Target, TonB from Erwinia (possibly a single domain of the protein): MKILLLLLAITATCPAHADTHGIRYPDRAEQLRITGHAKVLYDIGEDGLVKNIRFTEAEPHYVFEREIVKGMKRWKFEEHHPRKDVPHEFTFASK

Starting nanobody: QVQLQESGGGLVQAGGSLRLSCAASGTIFLFGNAGWYRQAPGKEREFVATIDLVDDTNYADSVKGRFTISRDNAKNTVYLQMNSLKPEDTAVYYCAVEDPYSLGTPYWGQGTQVTVSS

Computed backbone of the complex, before any changes:
Amino acid sequence: MKILLLLLAITATCPAHADTHGIRYPDRAEQLRITGHAKVLYDIGEDGLVKNIRFTEAEPHYVFEREIVKGMKRWKFEEHHPRKDVPHEFTFASK
Amino acid sequence: QVQLQESGGGLVQAGGSLRLSCAASGTIFLFGNAGWYRQAPGKEREFVATIDLVDDTNYADSVKGRFTISRDNAKNTVYLQMNSLKPEDTAVYYCAVEDPYSLGTPYWGQGTQVTVSS
Repeated sequence: MKILLLLLAITATCPAHADTHGIRYPDRAEQLRITGHAKVLYDIGEDGLVKNIRFTEAEPHYVFEREIVKGMKRWKFEEHHPRKDVPHEFTFASK
Repeated sequence: QVQLQESGGGLVQAGGSLRLSCAASGTIFLFGNAGWYRQAPGKEREFVATIDLVDDTNYADSVKGRFTISRDNAKNTVYLQMNSLKPEDTAVYYCAVEDPYSLGTPYWGQGTQVTVSS
């Protein structure tokens, strides 16, 4: 089981790049070589779990959202440190 | 535009069961949060149940163990199975569906009456 407590950014930015660290490429999109991009806002609850995931951008629509939500629900942050409106960006590239 | 059609309401004896349906029409799929709310005469609309994009569910305490929300994406339909009905469950039941790309603006159905007699 992949448990990603923190996505390590390869770049110098604080926002983690969500490649192989907990978000799966959807099987059908991978087979069809569909690539994409998404931006979300989410909250971190008192229990350290992701809440209230909202998509502010998704291209294409209806392809990556389920895997993004499924993966983000497995993220765990430090308990008792809730946060709101945390941004995150996902890129789904071919190869 | 999403249009919602509720059905399955009616009059039922206490202890009975009903299944509500909420069918979305048009070309849009159910892919955001969906839920059921209810409003009794003279009261505010209250939360009953929700189901999210990955089928996680949440229920009001007053209905836990008696009501079940489910979704059939092939039929673009959300259901509420209501068992062990009580007179206190009497209300107009509303379906709501949230498009994840409209930043949480819900679409509401017109409502269906559920009446539970003692």

The site comprised target residues E65, R66, V69, K70 and K73 in helices, R54 to A58 in strand structure, and H61 and Y62 in loops. All structures and effects on binding described here were computed predictions, not measurements. Numbering is sequential along each chain rather than by an antibody scheme. Every mutation was made in the nanobody, on the current lead, which was at first the starting sequence.

F31V in CDR1 and L53P in CDR2 together scored below the start. The mutations removed an aromatic ring and stiffened the backbone, but neither design could be placed reliably on the target, so contacts offered no explanation.

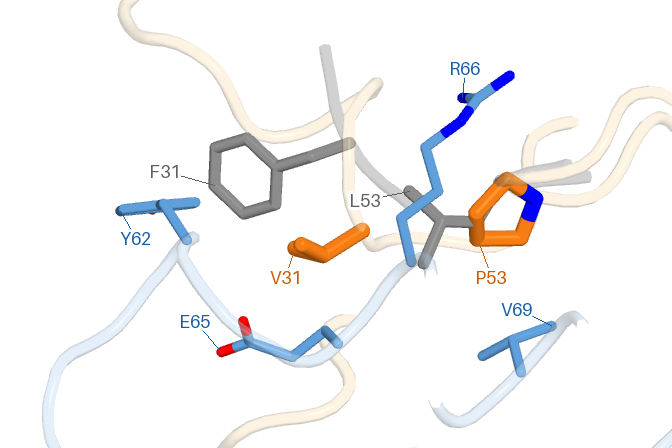
F31V and L53P near target Y62, E65, R66 and V69, with old side chains in gray, new ones in orange and target residues in blue. Here and below, any dashes link polar atoms that lie close in one sampled model; some don't hold up in repeat predictions, and the text doesn't count them.

Combining F31W, L53I and the CDR3 mutation P100I scored far above the start and gave a new lead with a well-defined pose. W31 lay against target Y62, E65 and R66. I53 contacted target R66 and V69 and made a backbone hydrogen bond to R66. I100 rested on target F55 and E65 and formed a backbone-to-backbone hydrogen bond with F55, possibly aided by the amide hydrogen that proline lacks. The gain could not be assigned to any one mutation.

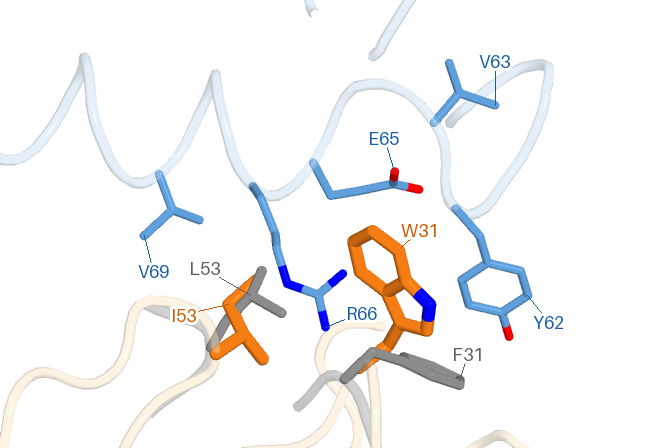
L53I and F31W with target Y62, V63, E65, R66 and V69.

G32S, in CDR1, scored above the current lead and was kept. Neither glycine nor serine consistently touched the target, but nanobody I53 gained contact with target E65, and nanobody R71 no longer sat near the like charge of target R66. Serine may have acted indirectly, by restricting a flexible loop.

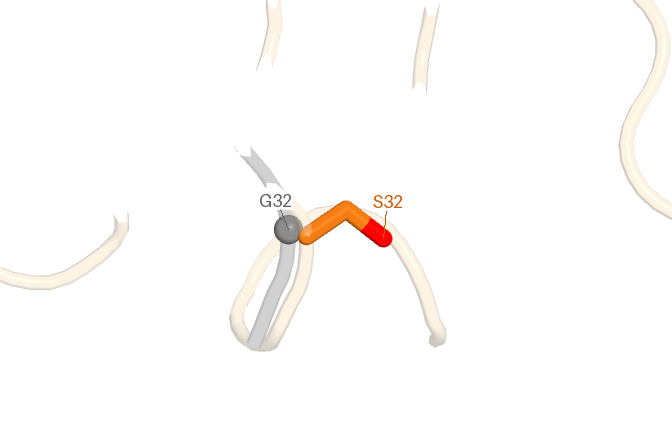
G32S, with no target residue close enough to be drawn.

With D52V in CDR2, the design scored far below the current lead. D52 had formed a salt bridge with target K73, which an uncharged valine cannot supply, and the pose became uncertain. This single change suggested that the charge pair anchored the loop.

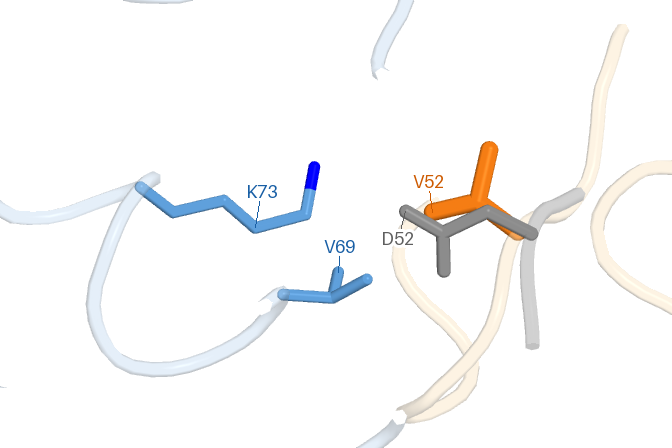
D52V laid onto the earlier design's pose, with target V69 and K73.

The next step, L30I in CDR1, D56N in CDR2 and G104A in CDR3, scored below the current lead. I30 kept the backbone hydrogen bond to target R66, while A104 lost glycine's marginal contact with target R54. N56 still lay against target K73 but no longer formed a salt bridge with it. That lost charge was a plausible cause, although it was not tested alone.

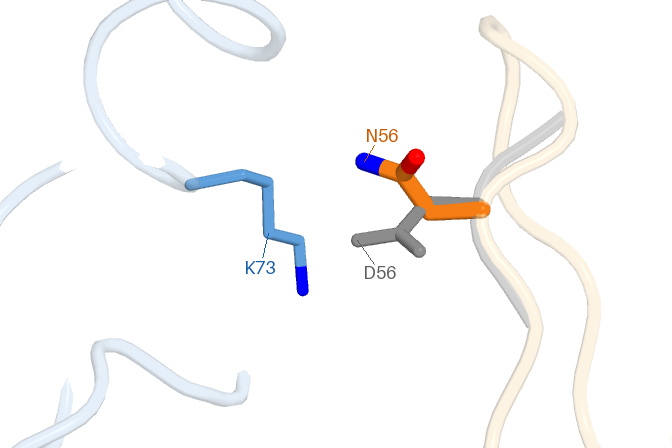
D56N beside target K73, with the old nanobody laid onto the new pose.

W31E with I100A scored far below the current lead, and the pose was no longer dependable. W31 had covered target Y62, E65 and R66, and I100 had leaned on target F55 and E65. Both replacements removed nonpolar surface, and glutamate may also have been repelled by E65.

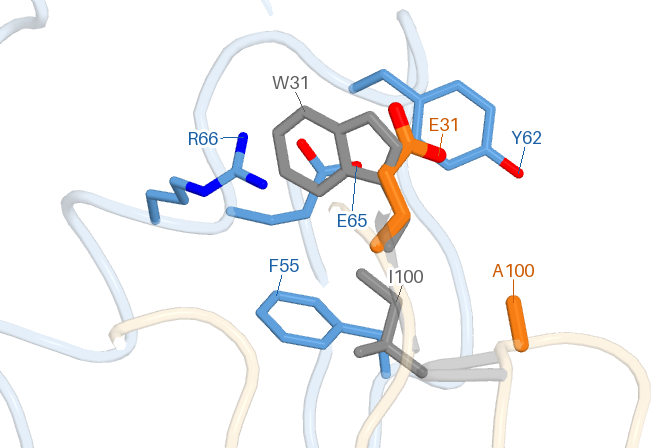
W31E and I100A laid onto the earlier design's pose, with target F55, Y62, E65 and R66.

Y101T, in CDR3, scored about level with the current lead and was not adopted. Y101 had contacted target F55, A58, H61, Y62 and E65, hydrogen bonding to E65, whereas threonine reached only H61 and Y62. The nanobody also lost the I100 backbone bond to target F55 and the contacts of I53 with target E65 and V54 with target R66. However, its D99 and I100 settled against target Y62, D99 with a hydrogen bond, which may have offset the losses.

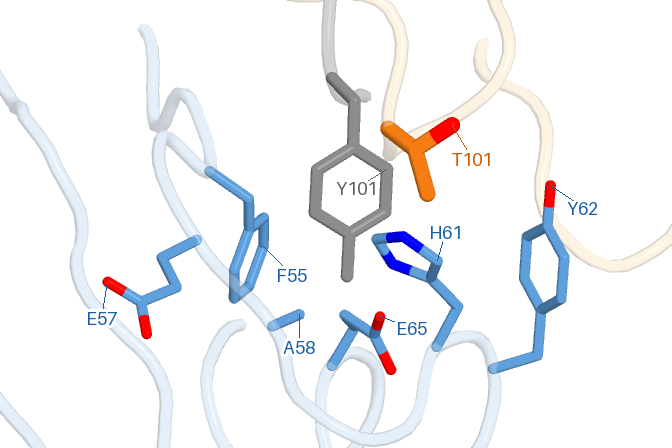
Y101T with target F55, E57, A58, H61, Y62 and E65.

A variant carrying L30F, D52N and Y101L scored far below the current lead and could not be positioned with confidence. Asparagine kept roughly the shape of D52 without its charge for target K73, leucine removed the ring and hydroxyl of Y101, and phenylalanine added bulk near target R66. Their separate effects were unresolved.

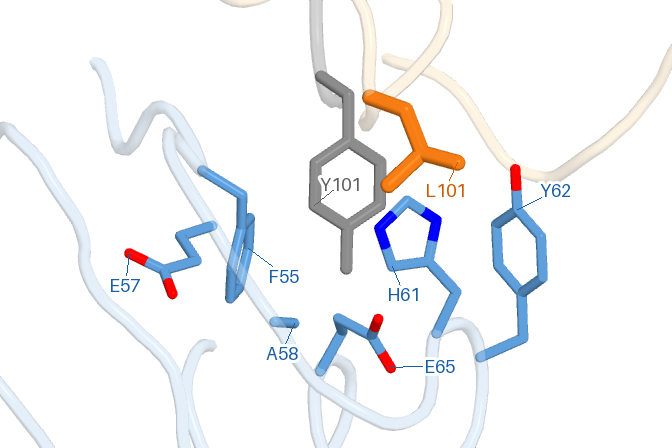
Y101L laid onto the earlier design's pose, with target F55, E57, A58, H61, Y62 and E65.

Introducing D52S, I53H and Y101A likewise scored far below the current lead, leaving the pose undetermined. The step removed a partner charge for target K73, put a polar ring where isoleucine had met target V69, and cut away most of the broadly contacting tyrosine. Any of these could have contributed.

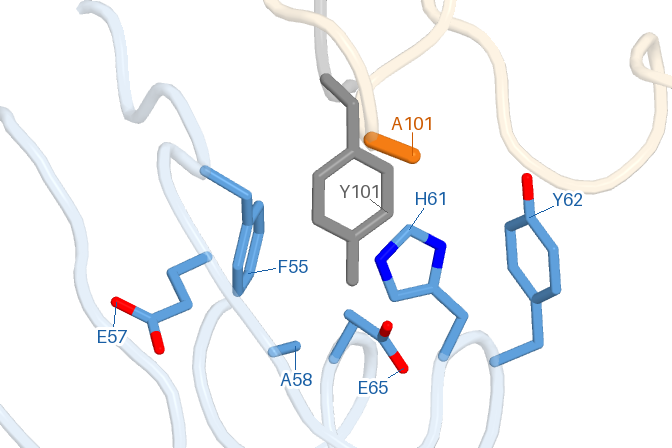
Y101A laid onto the earlier design's pose, with target F55, E57, A58, H61, Y62 and E65.

I53L paired with Y101F scored far below the current lead. L53 retained all of isoleucine's contacts. F101 stayed against target F55, A58 and H61 but lost Y62 and E65, including the hydrogen bond that required the tyrosine hydroxyl. Y101T had given up that bond at no net cost, though with new contacts elsewhere, so its loss explained this drop only tentatively. Leucine's different branching may also have mattered.

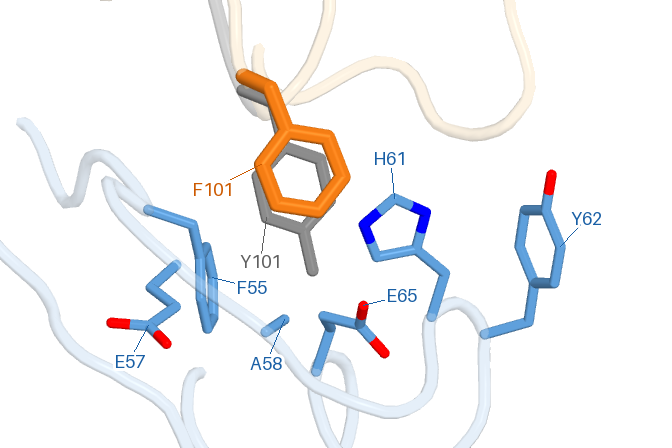
Y101F with target F55, E57, A58, H61, Y62 and E65.

When D52M accompanied I53L, the variant scored far below the current lead and had no reliable placement. Methionine cannot form a salt bridge with target K73, so the result agreed with D52V and said little about leucine.

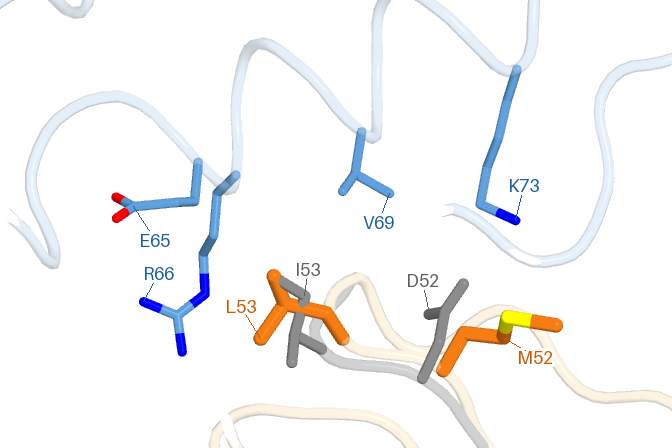
I53L and D52M laid onto the earlier design's pose, with target E65, R66, V69 and K73.

W31D, D52Q and the CDR3 mutation L103Q scored far below the current lead, again without a settled pose. Together they replaced the large ring beside target Y62, E65 and R66 with a small acid, neutralized a partner of target K73, and made the residue touching target T56 polar.

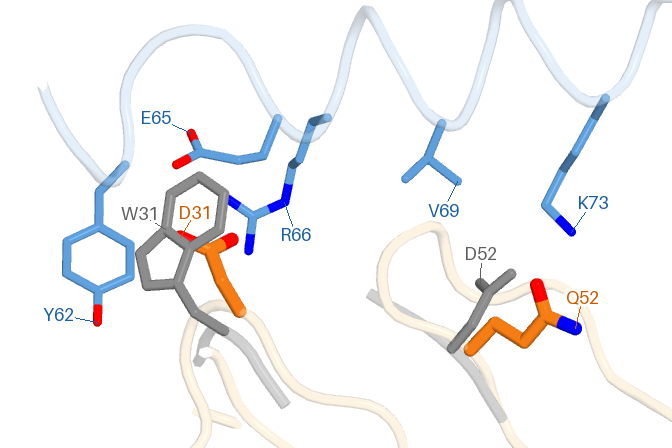
W31D and D52Q laid onto the earlier design's pose, with target Y62, E65, R66, V69 and K73.

Two CDR1 mutations, I28T and L30P, scored above the current lead and were carried forward. T28 rested against target Y62, whereas isoleucine had made no lasting contact. P30 preserved the backbone hydrogen bond to target R66, as proline can through its carbonyl. Its ring may have held the loop in a shape that brought T28 to the target.

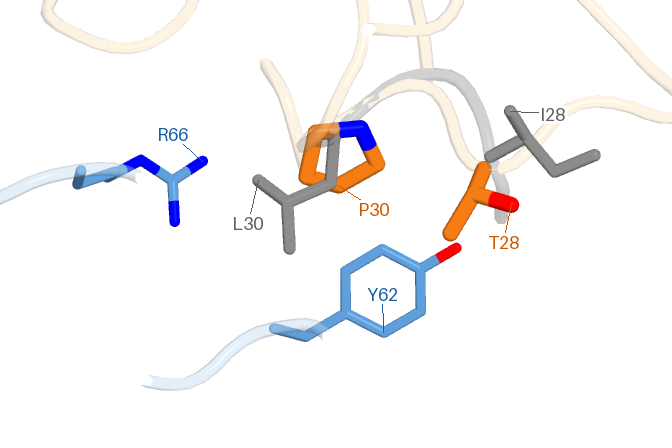
L30P and I28T with target Y62 and R66.

I53F scored on a par with the current lead, which was retained. Phenylalanine kept the contacts with target E65, R66 and V69 and the backbone bond to R66, while nanobody V54 lost touch with target K73. The position evidently had room for a larger hydrophobic group but gained nothing from it.

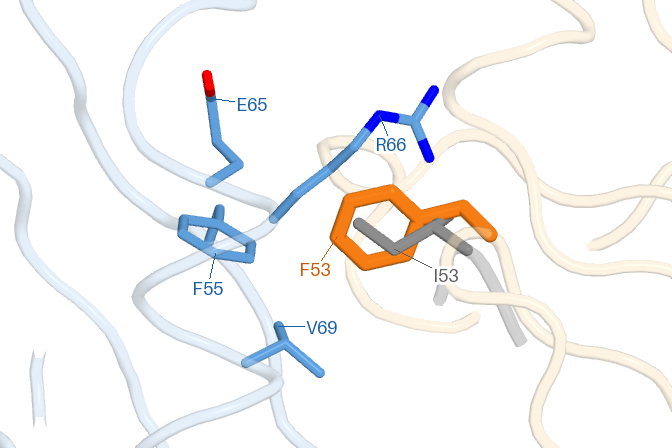
I53F with target F55, E65, R66 and V69.

The combination of T28I, W31L and D52Q scored far below the current lead, and its pose was uncertain. It reversed the mutation that had reached target Y62, shrank the neighboring tryptophan and removed a charge facing target K73. Given D52V, that last change may have been enough.

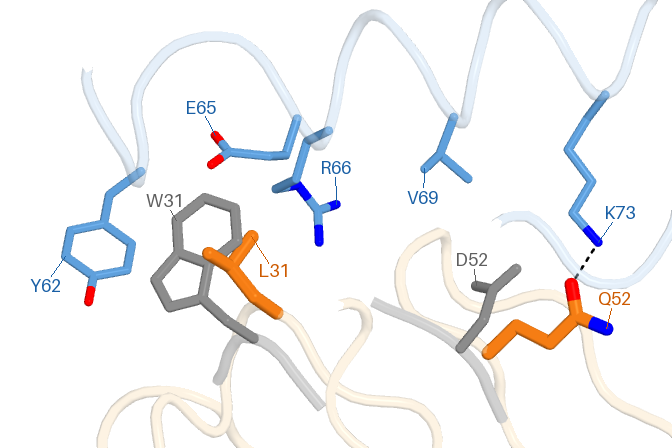
W31L and D52Q with target Y62, E65, R66, V69 and K73.

Y101T, repeated with T28 and P30 present, scored below the current lead. Threonine again reached only target H61 and Y62, giving up F55, A58 and E65. Nanobody D99 and I100 again gained target Y62, but I100 lost its backbone bond to target F55 and I53 lost target V69. The exchange may have been less useful now that nanobody T28 already engaged Y62.

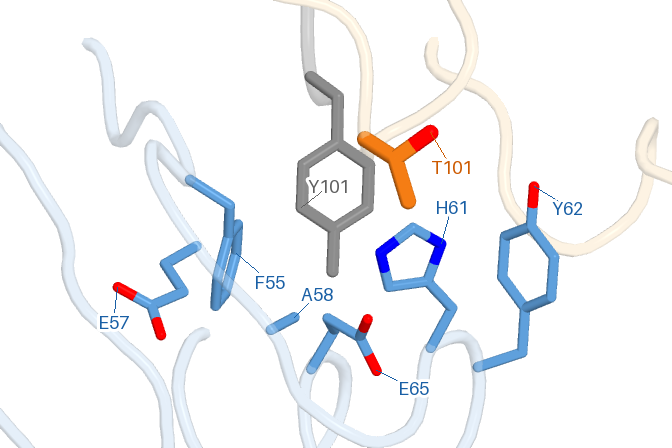
Y101T with target F55, E57, A58, H61, Y62 and E65.

On its own, W31A scored far below the current lead. Alanine kept target Y62 but no longer reached E65 or R66. Nanobody P30 also lost its backbone bond to target R66, and Y101 its contact with target A58. A new hydrogen bond from nanobody T28 to target Y62 did not compensate. The broad indole ring therefore appeared both to cover the helix and to support nearby contacts.

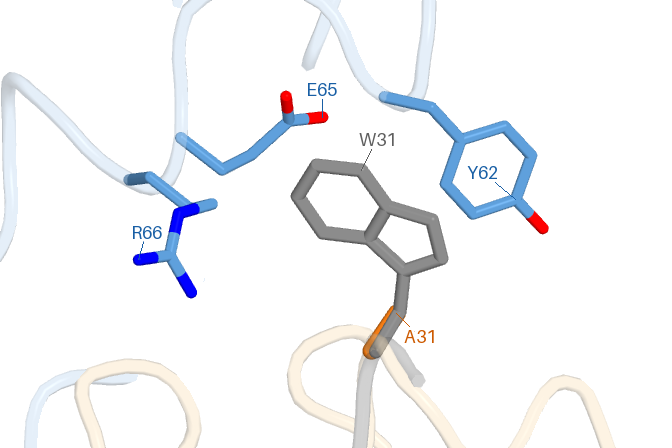
W31A with target Y62, E65 and R66.

I100L together with G104S scored below the current lead. Leucine kept the contacts with target F55 and E65 and the backbone bond to F55, and nanobody T28 gained a hydrogen bond to target Y62. Only the faint contact of position 104 with target R54 disappeared, so the contacts did not clearly explain the decline.

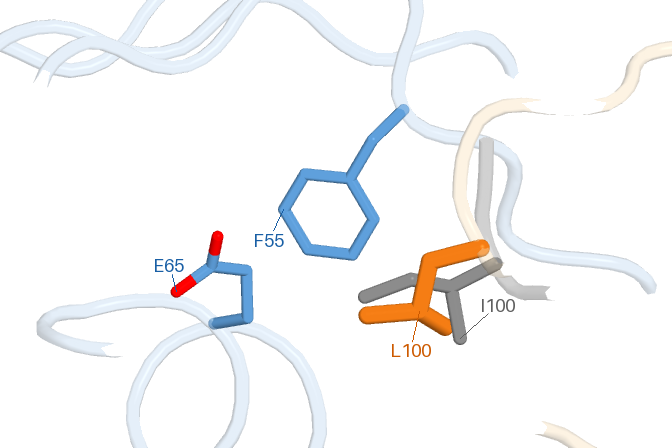
I100L with target F55 and E65.

P30V scored below the current lead. Valine maintained the backbone bond to target R66, but nanobody T28 lost target Y62 and W31 lost target E65. This supported the inference that proline helped by positioning its neighbors.

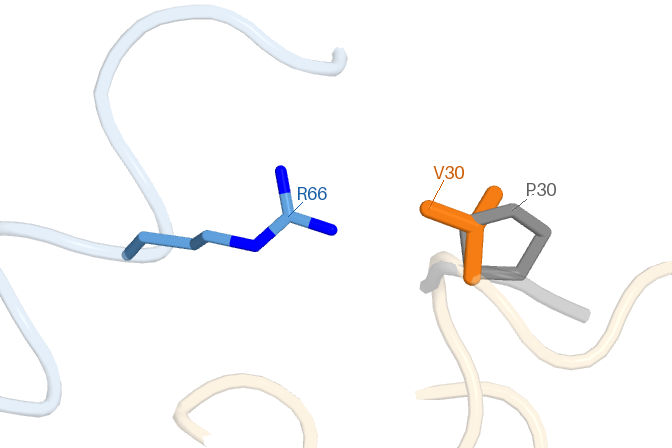
P30V with target R66.

The best design carried I28T, L30P, F31W, G32S, L53I and P100I. It scored far above the start and had a confidently predicted interface.

Final nanobody: QVQLQESGGGLVQAGGSLRLSCAASGTTFPWSNAGWYRQAPGKEREFVATIDIVDDTNYADSVKGRFTISRDNAKNTVYLQMNSLKPEDTAVYYCAVEDIYSLGTPYWGQGTQVTVSS

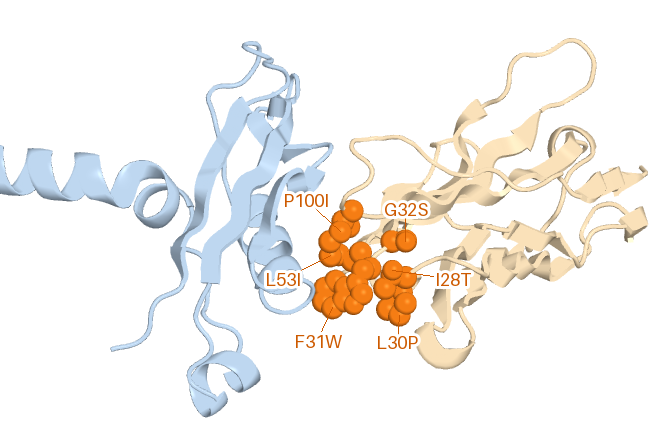
The final complex, with the target in pale blue, the nanobody in pale orange and side chains that differ from the start as orange spheres.

Overall, the predictions favored a nanobody that spanned the target's helix, loop and strand. Single mutations gave the clearest support to a large aromatic at position 31, covering target Y62, E65 and R66, and to aspartate at 52, paired with target K73, which also formed a salt bridge with nanobody D56. They favored isoleucine or phenylalanine at 53 and, though it was never varied, retained V54 against the helix around target V69. In CDR3, the preferred residues were isoleucine at 100, backbone-bonded to target F55, and tyrosine at 101, which spread over target F55, A58 and H61 and hydrogen bonded to E65. P30 and S32 appeared to help by shaping CDR1, with T28 resting on target Y62. The predictions argued against shrinking W31, neutralizing D52 or replacing P30 with valine, and less conclusively against neutralizing D56 or replacing Y101 or G104.